Interviewer: The target is the ubiquitin-like domain of the probable very-long-chain enoyl-CoA reductase art-1 from Caenorhabditis elegans: VYDAKRTDNLIITLEGISGSETIKAIKKRIAQKKLKLTEERQALRVEPKGKPLADDQKLSDLGLSSQKAVLYVRDLGPQ

The starting nanobody, numbered sequentially along its chain, is: DVQLVESGGGLVQPGGSLRLSCAASGRTSSIEVMGWFRQAPGKAREFVVAIFSDGTTVDAVSLEGRFTISRDNAKNTVYLQINSLRPEDTAVYYCASILARGGFRIDSEGGYDYWGQGTLVTVSS

Predicted complex (target, then binder):
């Protein structure tokens, strides 16, 4: 079953997060949502296009709220 | 088993707003995800937005943030707020839920266990 649009065009909004959390920690939170998205399959962005965020970046360095993070998620497929 | 009943559909003007409701009953404590899909005439059912039991939401980017899901846990009800309505938003809107554990695709209708009958939204051109 093919649906590339679903994996390329999702916005996830996470609540109860800290600006000190890294992108790697956020990927772990997403993986725990049972979405068939392991950490290695995730490319996270603050905007729909551009470079994926690096795992060691913190949410505070990206200007994101400590209460709420809005991120664009792309599924990179099996790795 | 879970029963889902949508309400709030109707005829609206372009640029207007509408709030849809989905009341859940039955085994509601087992619900992991509540979501909204829509199906325009002649088109496949498409994902709009969903909310996890912990408040995390997932949105379809193509809808430009015009669709907001919220939840009233005391009433076992989720809402879909639709703003800046356009004629292309005309569709039957469906509420759906996931009870399953393990992997699921939140943006795929095949991942959802229970469905409402739908509520029609018509945006006049």
């Amino acid at each position: 079953v093919y649906d590339a649009k679903r994996t390329d065009n999702l916005i996830i909004t996470l609540e109860g997060i800290s600006g000190s959390e890294t992108i790697k920690a956020i990927k772990k939170r997403i993986a725990q949502k049972k979405l068939k998205l392991t950490e290695e399959r995730q490319a996270l962005r603050v905007e729909p296009k551009g470079k994926p965020l690096a795992d060691d970046q913190k949410l505070s360095d990206l200007g994101l709220s400590s209460q709420k993070a809005v991120l664009y998620v792309r599924d990179l497929g099996p790795q | 088993d879970v029963q889902l009943v949508e309400s709030g559909g109707g005829l609206v003007q372009p640029g207007g707003s509408l709030r849809l409701s989905c009341a859940a009953s039955g085994r509601t404590s087992s619900i992991e995800v509540m979501g909204w899909f829509r199906q325009a005439p002649g088109k496949a059912r498409e994902f709009v937005v969903a909310i996890f039991s912990d408040g995390t939401t997932v949105d379809a980017v193509s809808l430009e943030g015009r669709f907001t899901i919220s939840r009233d846990n005391a009433k076992n009800t989720v809402y879909l707020q639709i703003n800046s309505l356009r004629p292309e938003d005309t569709a039957v809107y469906y509420c759906a839920s996931i009870l399953a554990r393990g992997g699921f695709r939140i943006d795929s209708e095949g991942g959802y266990d229970y469905w409402g009958q739908g509520t029609l939204v018509t945006v006049s051109s």

Designer: None of these binders has been made or tested, so every structure and outcome is a prediction.

Interviewer: The first step changes the binder's Arg105 to Ser and Asp107 to Asn, both in CDR3. What's the effect on binding?

Designer: Neutral, as predicted, so the start remains the running best. Ser105 gives up arginine's packing on the target's Lys36, while Asn107 trades contact with Leu10 for a hydrogen bond to the Thr7 backbone. Losses and gains may cancel.

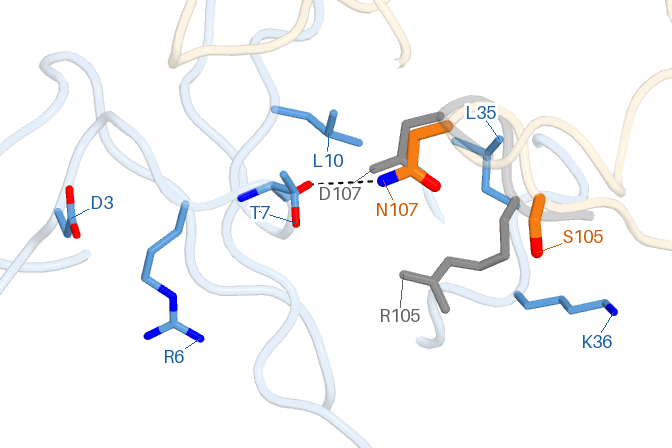
Arg105 to Ser and Asp107 to Asn near target Thr7, Leu10 and Lys36, with old side chains gray, new ones orange and target residues blue. Only one of the repeated predictions is pictured each time, with dashes for its possible hydrogen bonds; the text counts only contacts that most of the models share.

Interviewer: Would Thr56 to Arg, Asp59 to Gly and Gly102 to Glu outcompete the running best?

Designer: No, it is predicted to lose badly, with no reliable binding mode. In CDR2, Thr56 touched the target's Ile12 and Leu14 and hydrogen-bonded to Lys33, which arginine might repel. Glycine could also loosen the backbone pairing with target Ile11.

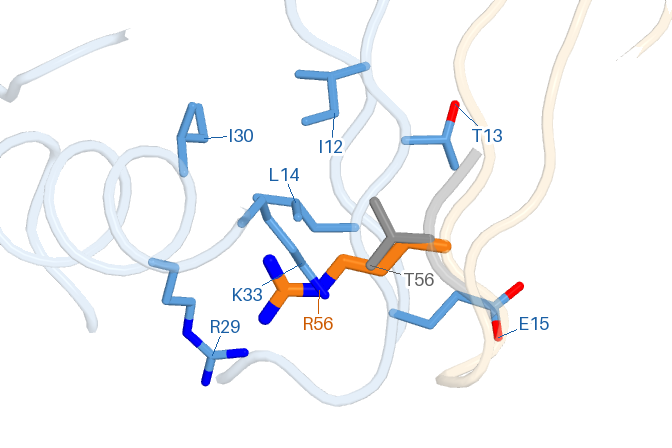
Thr56 to Arg, overlaid on the earlier pose near target Ile12, Leu14 and Lys33.

Interviewer: Is Phe52 to Ile with Arg105 to Leu expected to keep, gain or lose binding?

Designer: Likely to lose a great deal, and its placement is uncertain. CDR2's Phe52 rested on the target's Lys33 and Leu35, and Arg105 on Lys36. The shorter replacements may not reach them.

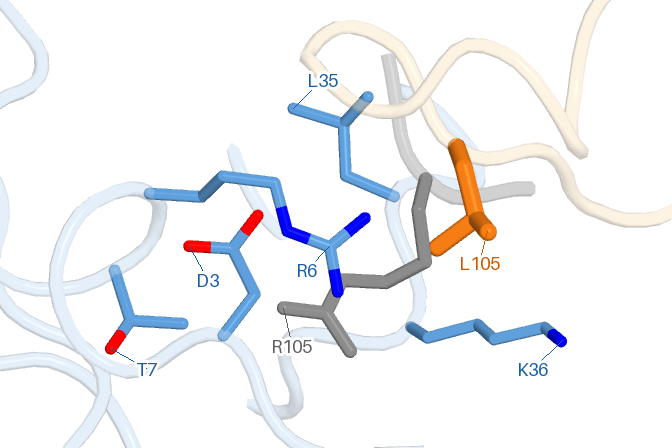
Arg105 to Leu, overlaid on the earlier pose near target Arg6 and Lys36.

Interviewer: What's the effect of Phe52 to Val alone?

Designer: Negative in the prediction, with no dependable pose. Valine is probably too small to cover the target's Leu35 and the hydrocarbon stem of Lys33.

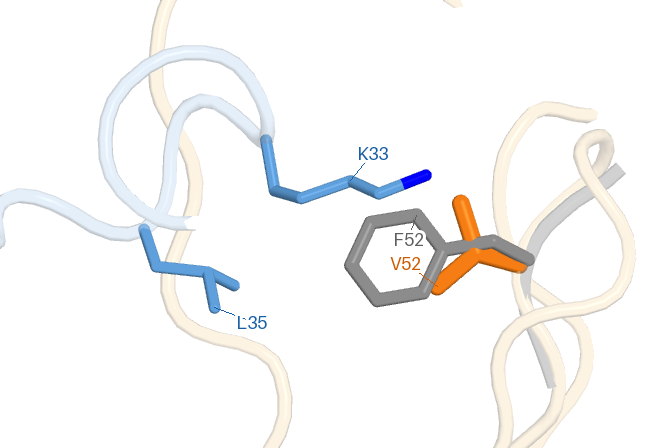
Phe52 to Val, overlaid on the earlier pose beside target Lys33 and Leu35.

Interviewer: Would Phe52 to Trp with Asp54 to Ser beat the running best?

Designer: No, it would plausibly lose by far, and it finds no settled position. Tryptophan may crowd the site, and serine cannot replace the salt bridge from CDR2's Asp54 to the target's Lys33.

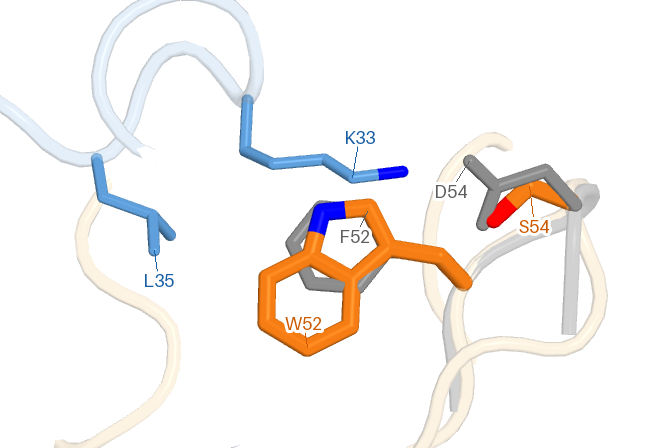
Phe52 to Trp and Asp54 to Ser, overlaid on the earlier pose near target Lys33 and Leu35.

Interviewer: Do Phe52 to Leu, Thr57 to Ile and Arg105 to Ile keep, gain or lose binding?

Designer: A heavy loss is expected, with no clear docking. Thr57 paired its backbone with the target's Thr13, and the other two supplied packing. I can't separate their effects.

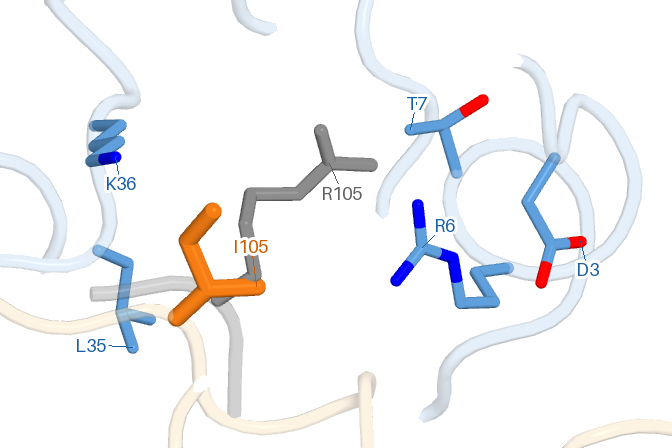
Arg105 to Ile, overlaid on the earlier pose near target Arg6 and Lys36.

Interviewer: What's the effect of Phe52 to Arg with Gly103 to Tyr?

Designer: Strongly negative, as modelled, leaving the pose unresolved. Arginine brings positive charge toward the target's Lys33, and tyrosine adds bulk where CDR3's glycine only grazed Lys34 and Lys36. Either could hurt.

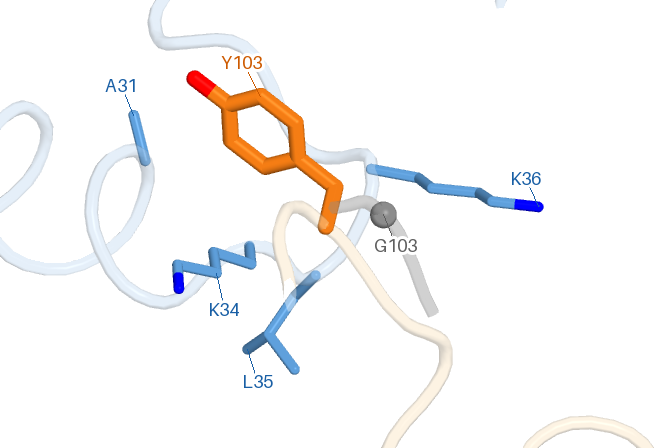
Gly103 to Tyr, overlaid on the earlier pose near target Lys34 and Lys36.

Interviewer: Would Val58 to Lys, Asp59 to Ser and Phe104 to Gln outcompete the running best?

Designer: No, it is predicted to fall far behind, without a trustworthy pose. Val58 covered the target's Leu10 and Ile12, and Phe104 lay against Lys34 and Leu35. Polar replacements probably suit those hydrocarbon surfaces poorly.

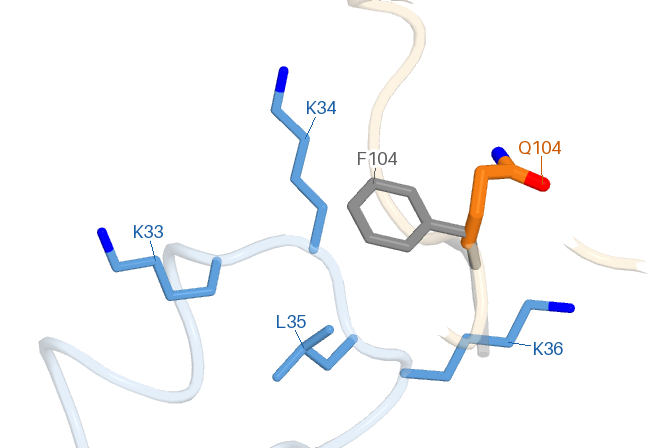
Phe104 to Gln, overlaid on the earlier pose near target Lys34 and Leu35.

Interviewer: Does Asp54 to Gln alone keep, gain or lose binding?

Designer: It is likely to lose severely, and no convincing complex emerges. Glutamine is longer and uncharged, which suggests the salt bridge to the target's Lys33 is an anchor.

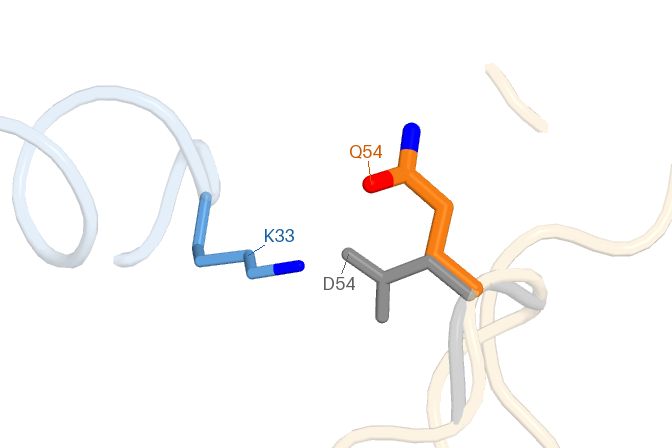
Asp54 to Gln, overlaid on the earlier pose beside target Lys33.

Interviewer: What's the effect of Phe52 to Tyr with Asp54 to Gln?

Designer: Very negative in the prediction, again with uncertain placement. Tyrosine keeps a ring for the target's Lys33 and Leu35, but evidently cannot make up for the missing aspartate.

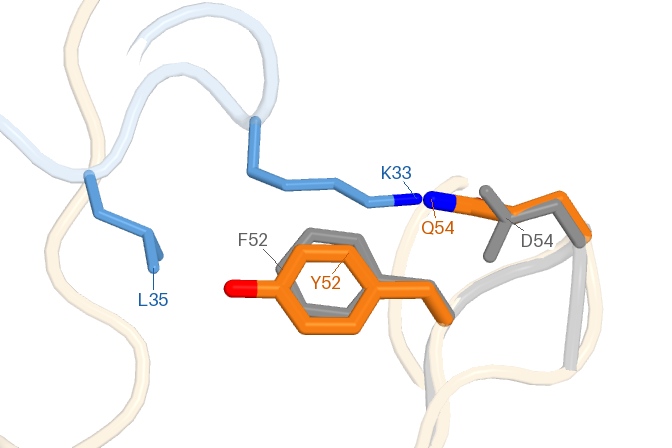
Phe52 to Tyr and Asp54 to Gln, overlaid on the earlier pose near target Lys33 and Leu35.

Interviewer: Would Phe52 to Leu with Phe104 to Tyr beat the running best?

Designer: Yes, by a wide predicted margin, and it becomes the running best. Tyr104 preserves the backbone hydrogen bond to the target's Lys34 and the packing on Lys34 and Leu35, while Leu52 only brushes Leu35. The binder's Glu32 gains a salt bridge to Lys34, though its Thr56 and Val61 shed contacts. That bridge may help, but neither change earns sole credit.

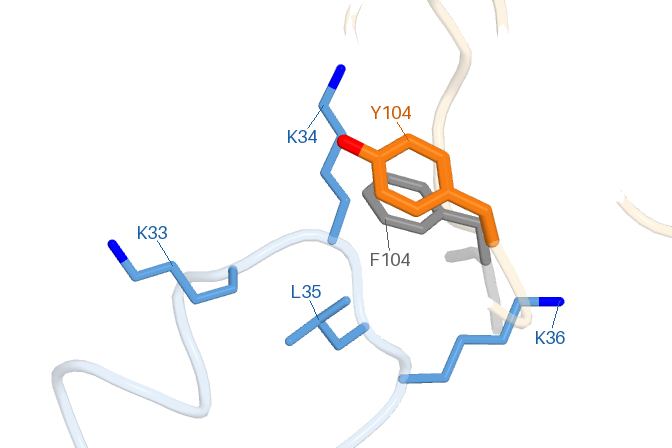
Phe104 to Tyr beside target Lys34 and Leu35.

Interviewer: Does Asp59 to Ala keep, gain or lose binding?

Designer: Likely to gain, so it joins the running best. The backbone hydrogen bond to the target's Ile11 survives, though packing there goes. Removing a charge beside a hydrophobic residue may be the benefit.

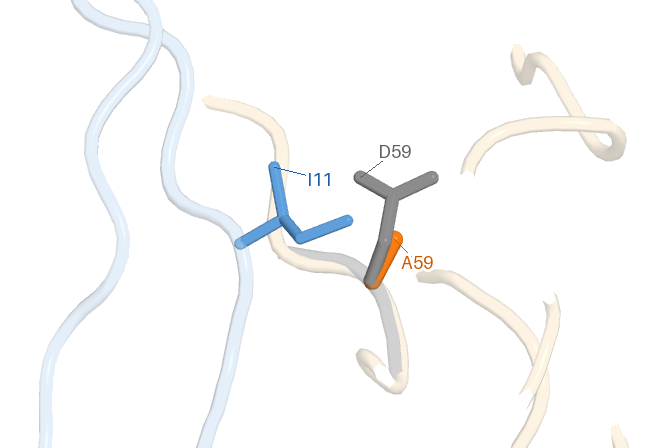
Asp59 to Ala beside target Ile11.

Interviewer: What's the effect of Ala59 to Ser, Arg101 to Asn and Tyr104 to Arg?

Designer: Negative, as computed. Ser59 still pairs with the target's Ile11, but Asn101 drops arginine's hydrogen bond to Lys34, and Arg104 loses tyrosine's backbone bond and packing. The binder's Ile106 picks up Lys34, apparently without compensating.

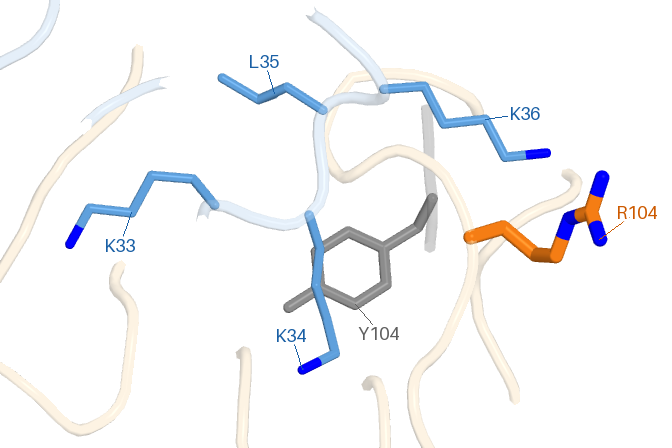
Tyr104 to Arg near target Lys34, Leu35 and Lys36.

Interviewer: Would Met34 to Ile, in the binder's CDR1, outcompete the running best?

Designer: Plausibly not; they are predicted to be evenly matched, so it isn't kept. Neither residue holds contact with the target, although the binder's Asp107 gains a hydrogen bond to Thr7.

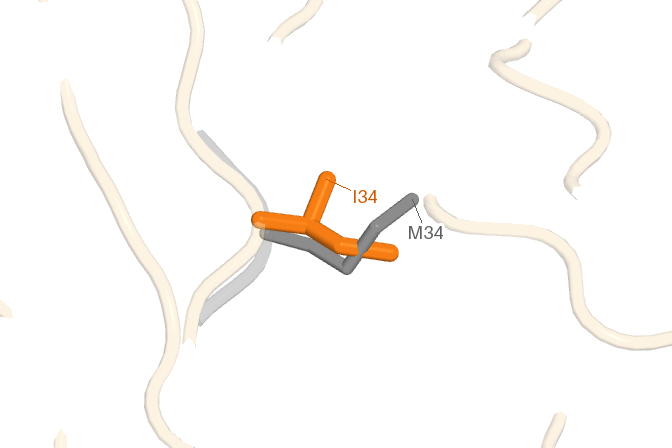
Met34 to Ile, with no target residue close enough to draw.

Interviewer: Do Asp54 to Glu and Asp107 to Glu keep, gain or lose binding?

Designer: Likely to lose. Glu54 retains the salt bridge to the target's Lys33 and adds packing, while position 107 still only skims Thr7 and Leu10. These contacts don't explain the decline.

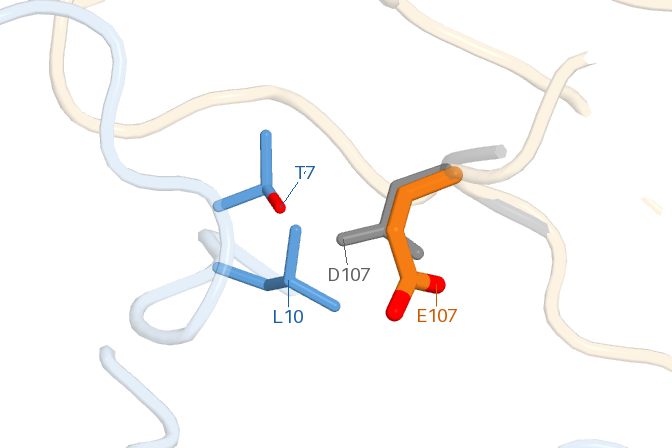
Asp107 to Glu near target Thr7 and Leu10.

Interviewer: What's the effect of Ile106 to Phe?

Designer: Sharply negative in the prediction. The ring reaches the target's Leu10 as well as Leu35, but the binder's Val58 loses Leu10, and Tyr104 loses Leu35 and its backbone bond to Lys34. Despite new contacts elsewhere, the bulk seems to displace useful neighbors.

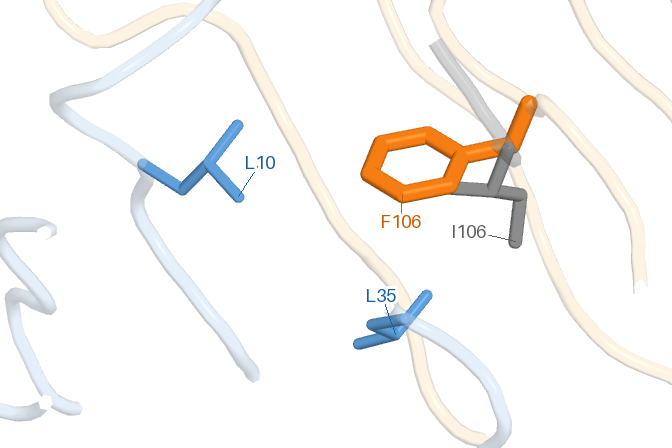
Ile106 to Phe beside target Leu10 and Leu35.

Interviewer: Would Asp54 to Ile with Thr57 to Ser beat the running best?

Designer: No, it is expected to lose heavily, with no credible pose. Serine could preserve threonine's hydrogen bonds to the target's Thr13, so I suspect the lost salt bridge to Lys33.

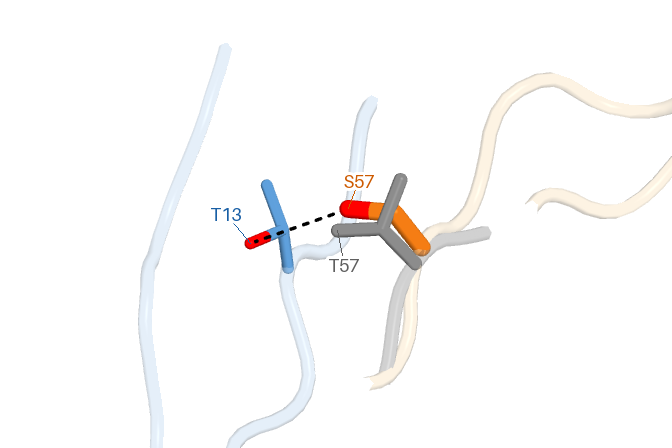
Thr57 to Ser, overlaid on the earlier pose beside target Thr13.

Interviewer: Do Met34 to Ile, Asp107 to Glu and Tyr112 to Phe keep, gain or lose binding?

Designer: Likely to gain, and all three enter the running best. Glu107 now forms a salt bridge with the target's Arg6, while Ile34 and CDR3's Phe112 make no lasting target contact. The bridge is a plausible cause, but Glu107 didn't form it alongside Glu54, so context seems to matter.

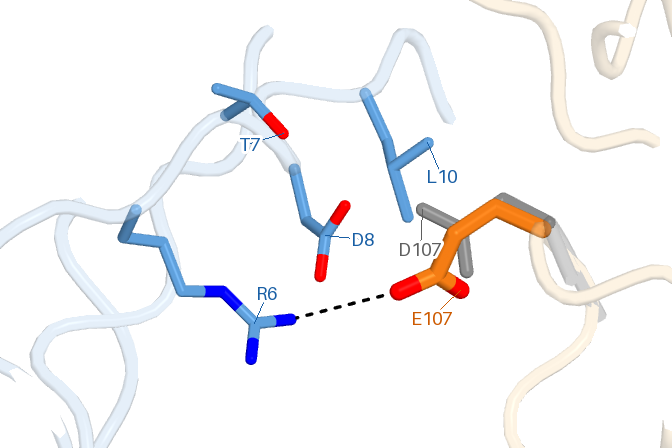
Asp107 to Glu near target Arg6, Thr7 and Leu10.

Interviewer: What's the effect of Ala59 to Asp, Tyr104 to Leu and Arg105 to Ser?

Designer: Strongly negative, as predicted. Asp59 keeps its backbone pairing but undoes an earlier gain. Leu104 loses the backbone bond and close packing at the target's Lys34, and the binder's Arg101 lets go too. Ser105 removes a like charge near target Arg6 and Arg41, but also the packing on Arg6.

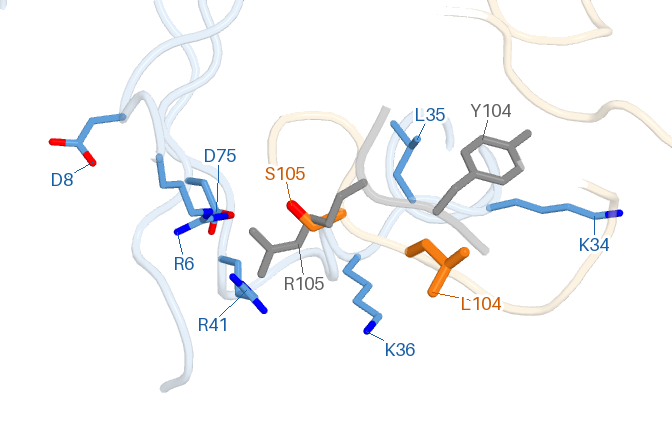
Arg105 to Ser and Tyr104 to Leu near target Arg6, Lys34, Leu35 and Arg41.

Interviewer: Which design is best overall?

Designer: The one carrying Met34 to Ile, Phe52 to Leu, Asp59 to Ala, Phe104 to Tyr, Asp107 to Glu and Tyr112 to Phe. It is predicted to bind far better than the start, with a confidently modelled interface: DVQLVESGGGLVQPGGSLRLSCAASGRTSSIEVIGWFRQAPGKAREFVVAILSDGTTVAAVSLEGRFTISRDNAKNTVYLQINSLRPEDTAVYYCASILARGGYRIESEGGFDYWGQGTLVTVSS

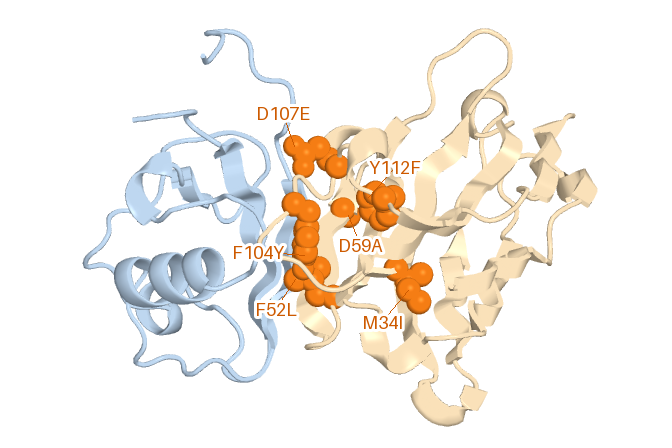
The final complex, with the target pale blue, the binder pale orange and side chains that differ from the start as orange spheres.

Interviewer: What does this target want from a binder?

Designer: The predictions favor backbone pairing from binder positions 57 and 59 to the target's strand at Thr13 and Ile11, with alanine preferred over aspartate at 59. The binder's Val58 and framework Val61 supply hydrophobic cover around target Leu10.

They also favor acids facing the target's positive residues: Asp54 for Lys33 most clearly, with Glu32 for Lys34 and Glu107 for Arg6. At the target's Lys34 and Leu35, they favor an aromatic residue at binder position 104, supported by Arg101 and Ile106. Leucine works at 52 when paired with Tyr104.

They argue against removing the charge at 54, shrinking 52 to valine or enlarging 106 to phenylalanine. Replacing the ring at 104 also fares poorly, though always alongside other changes.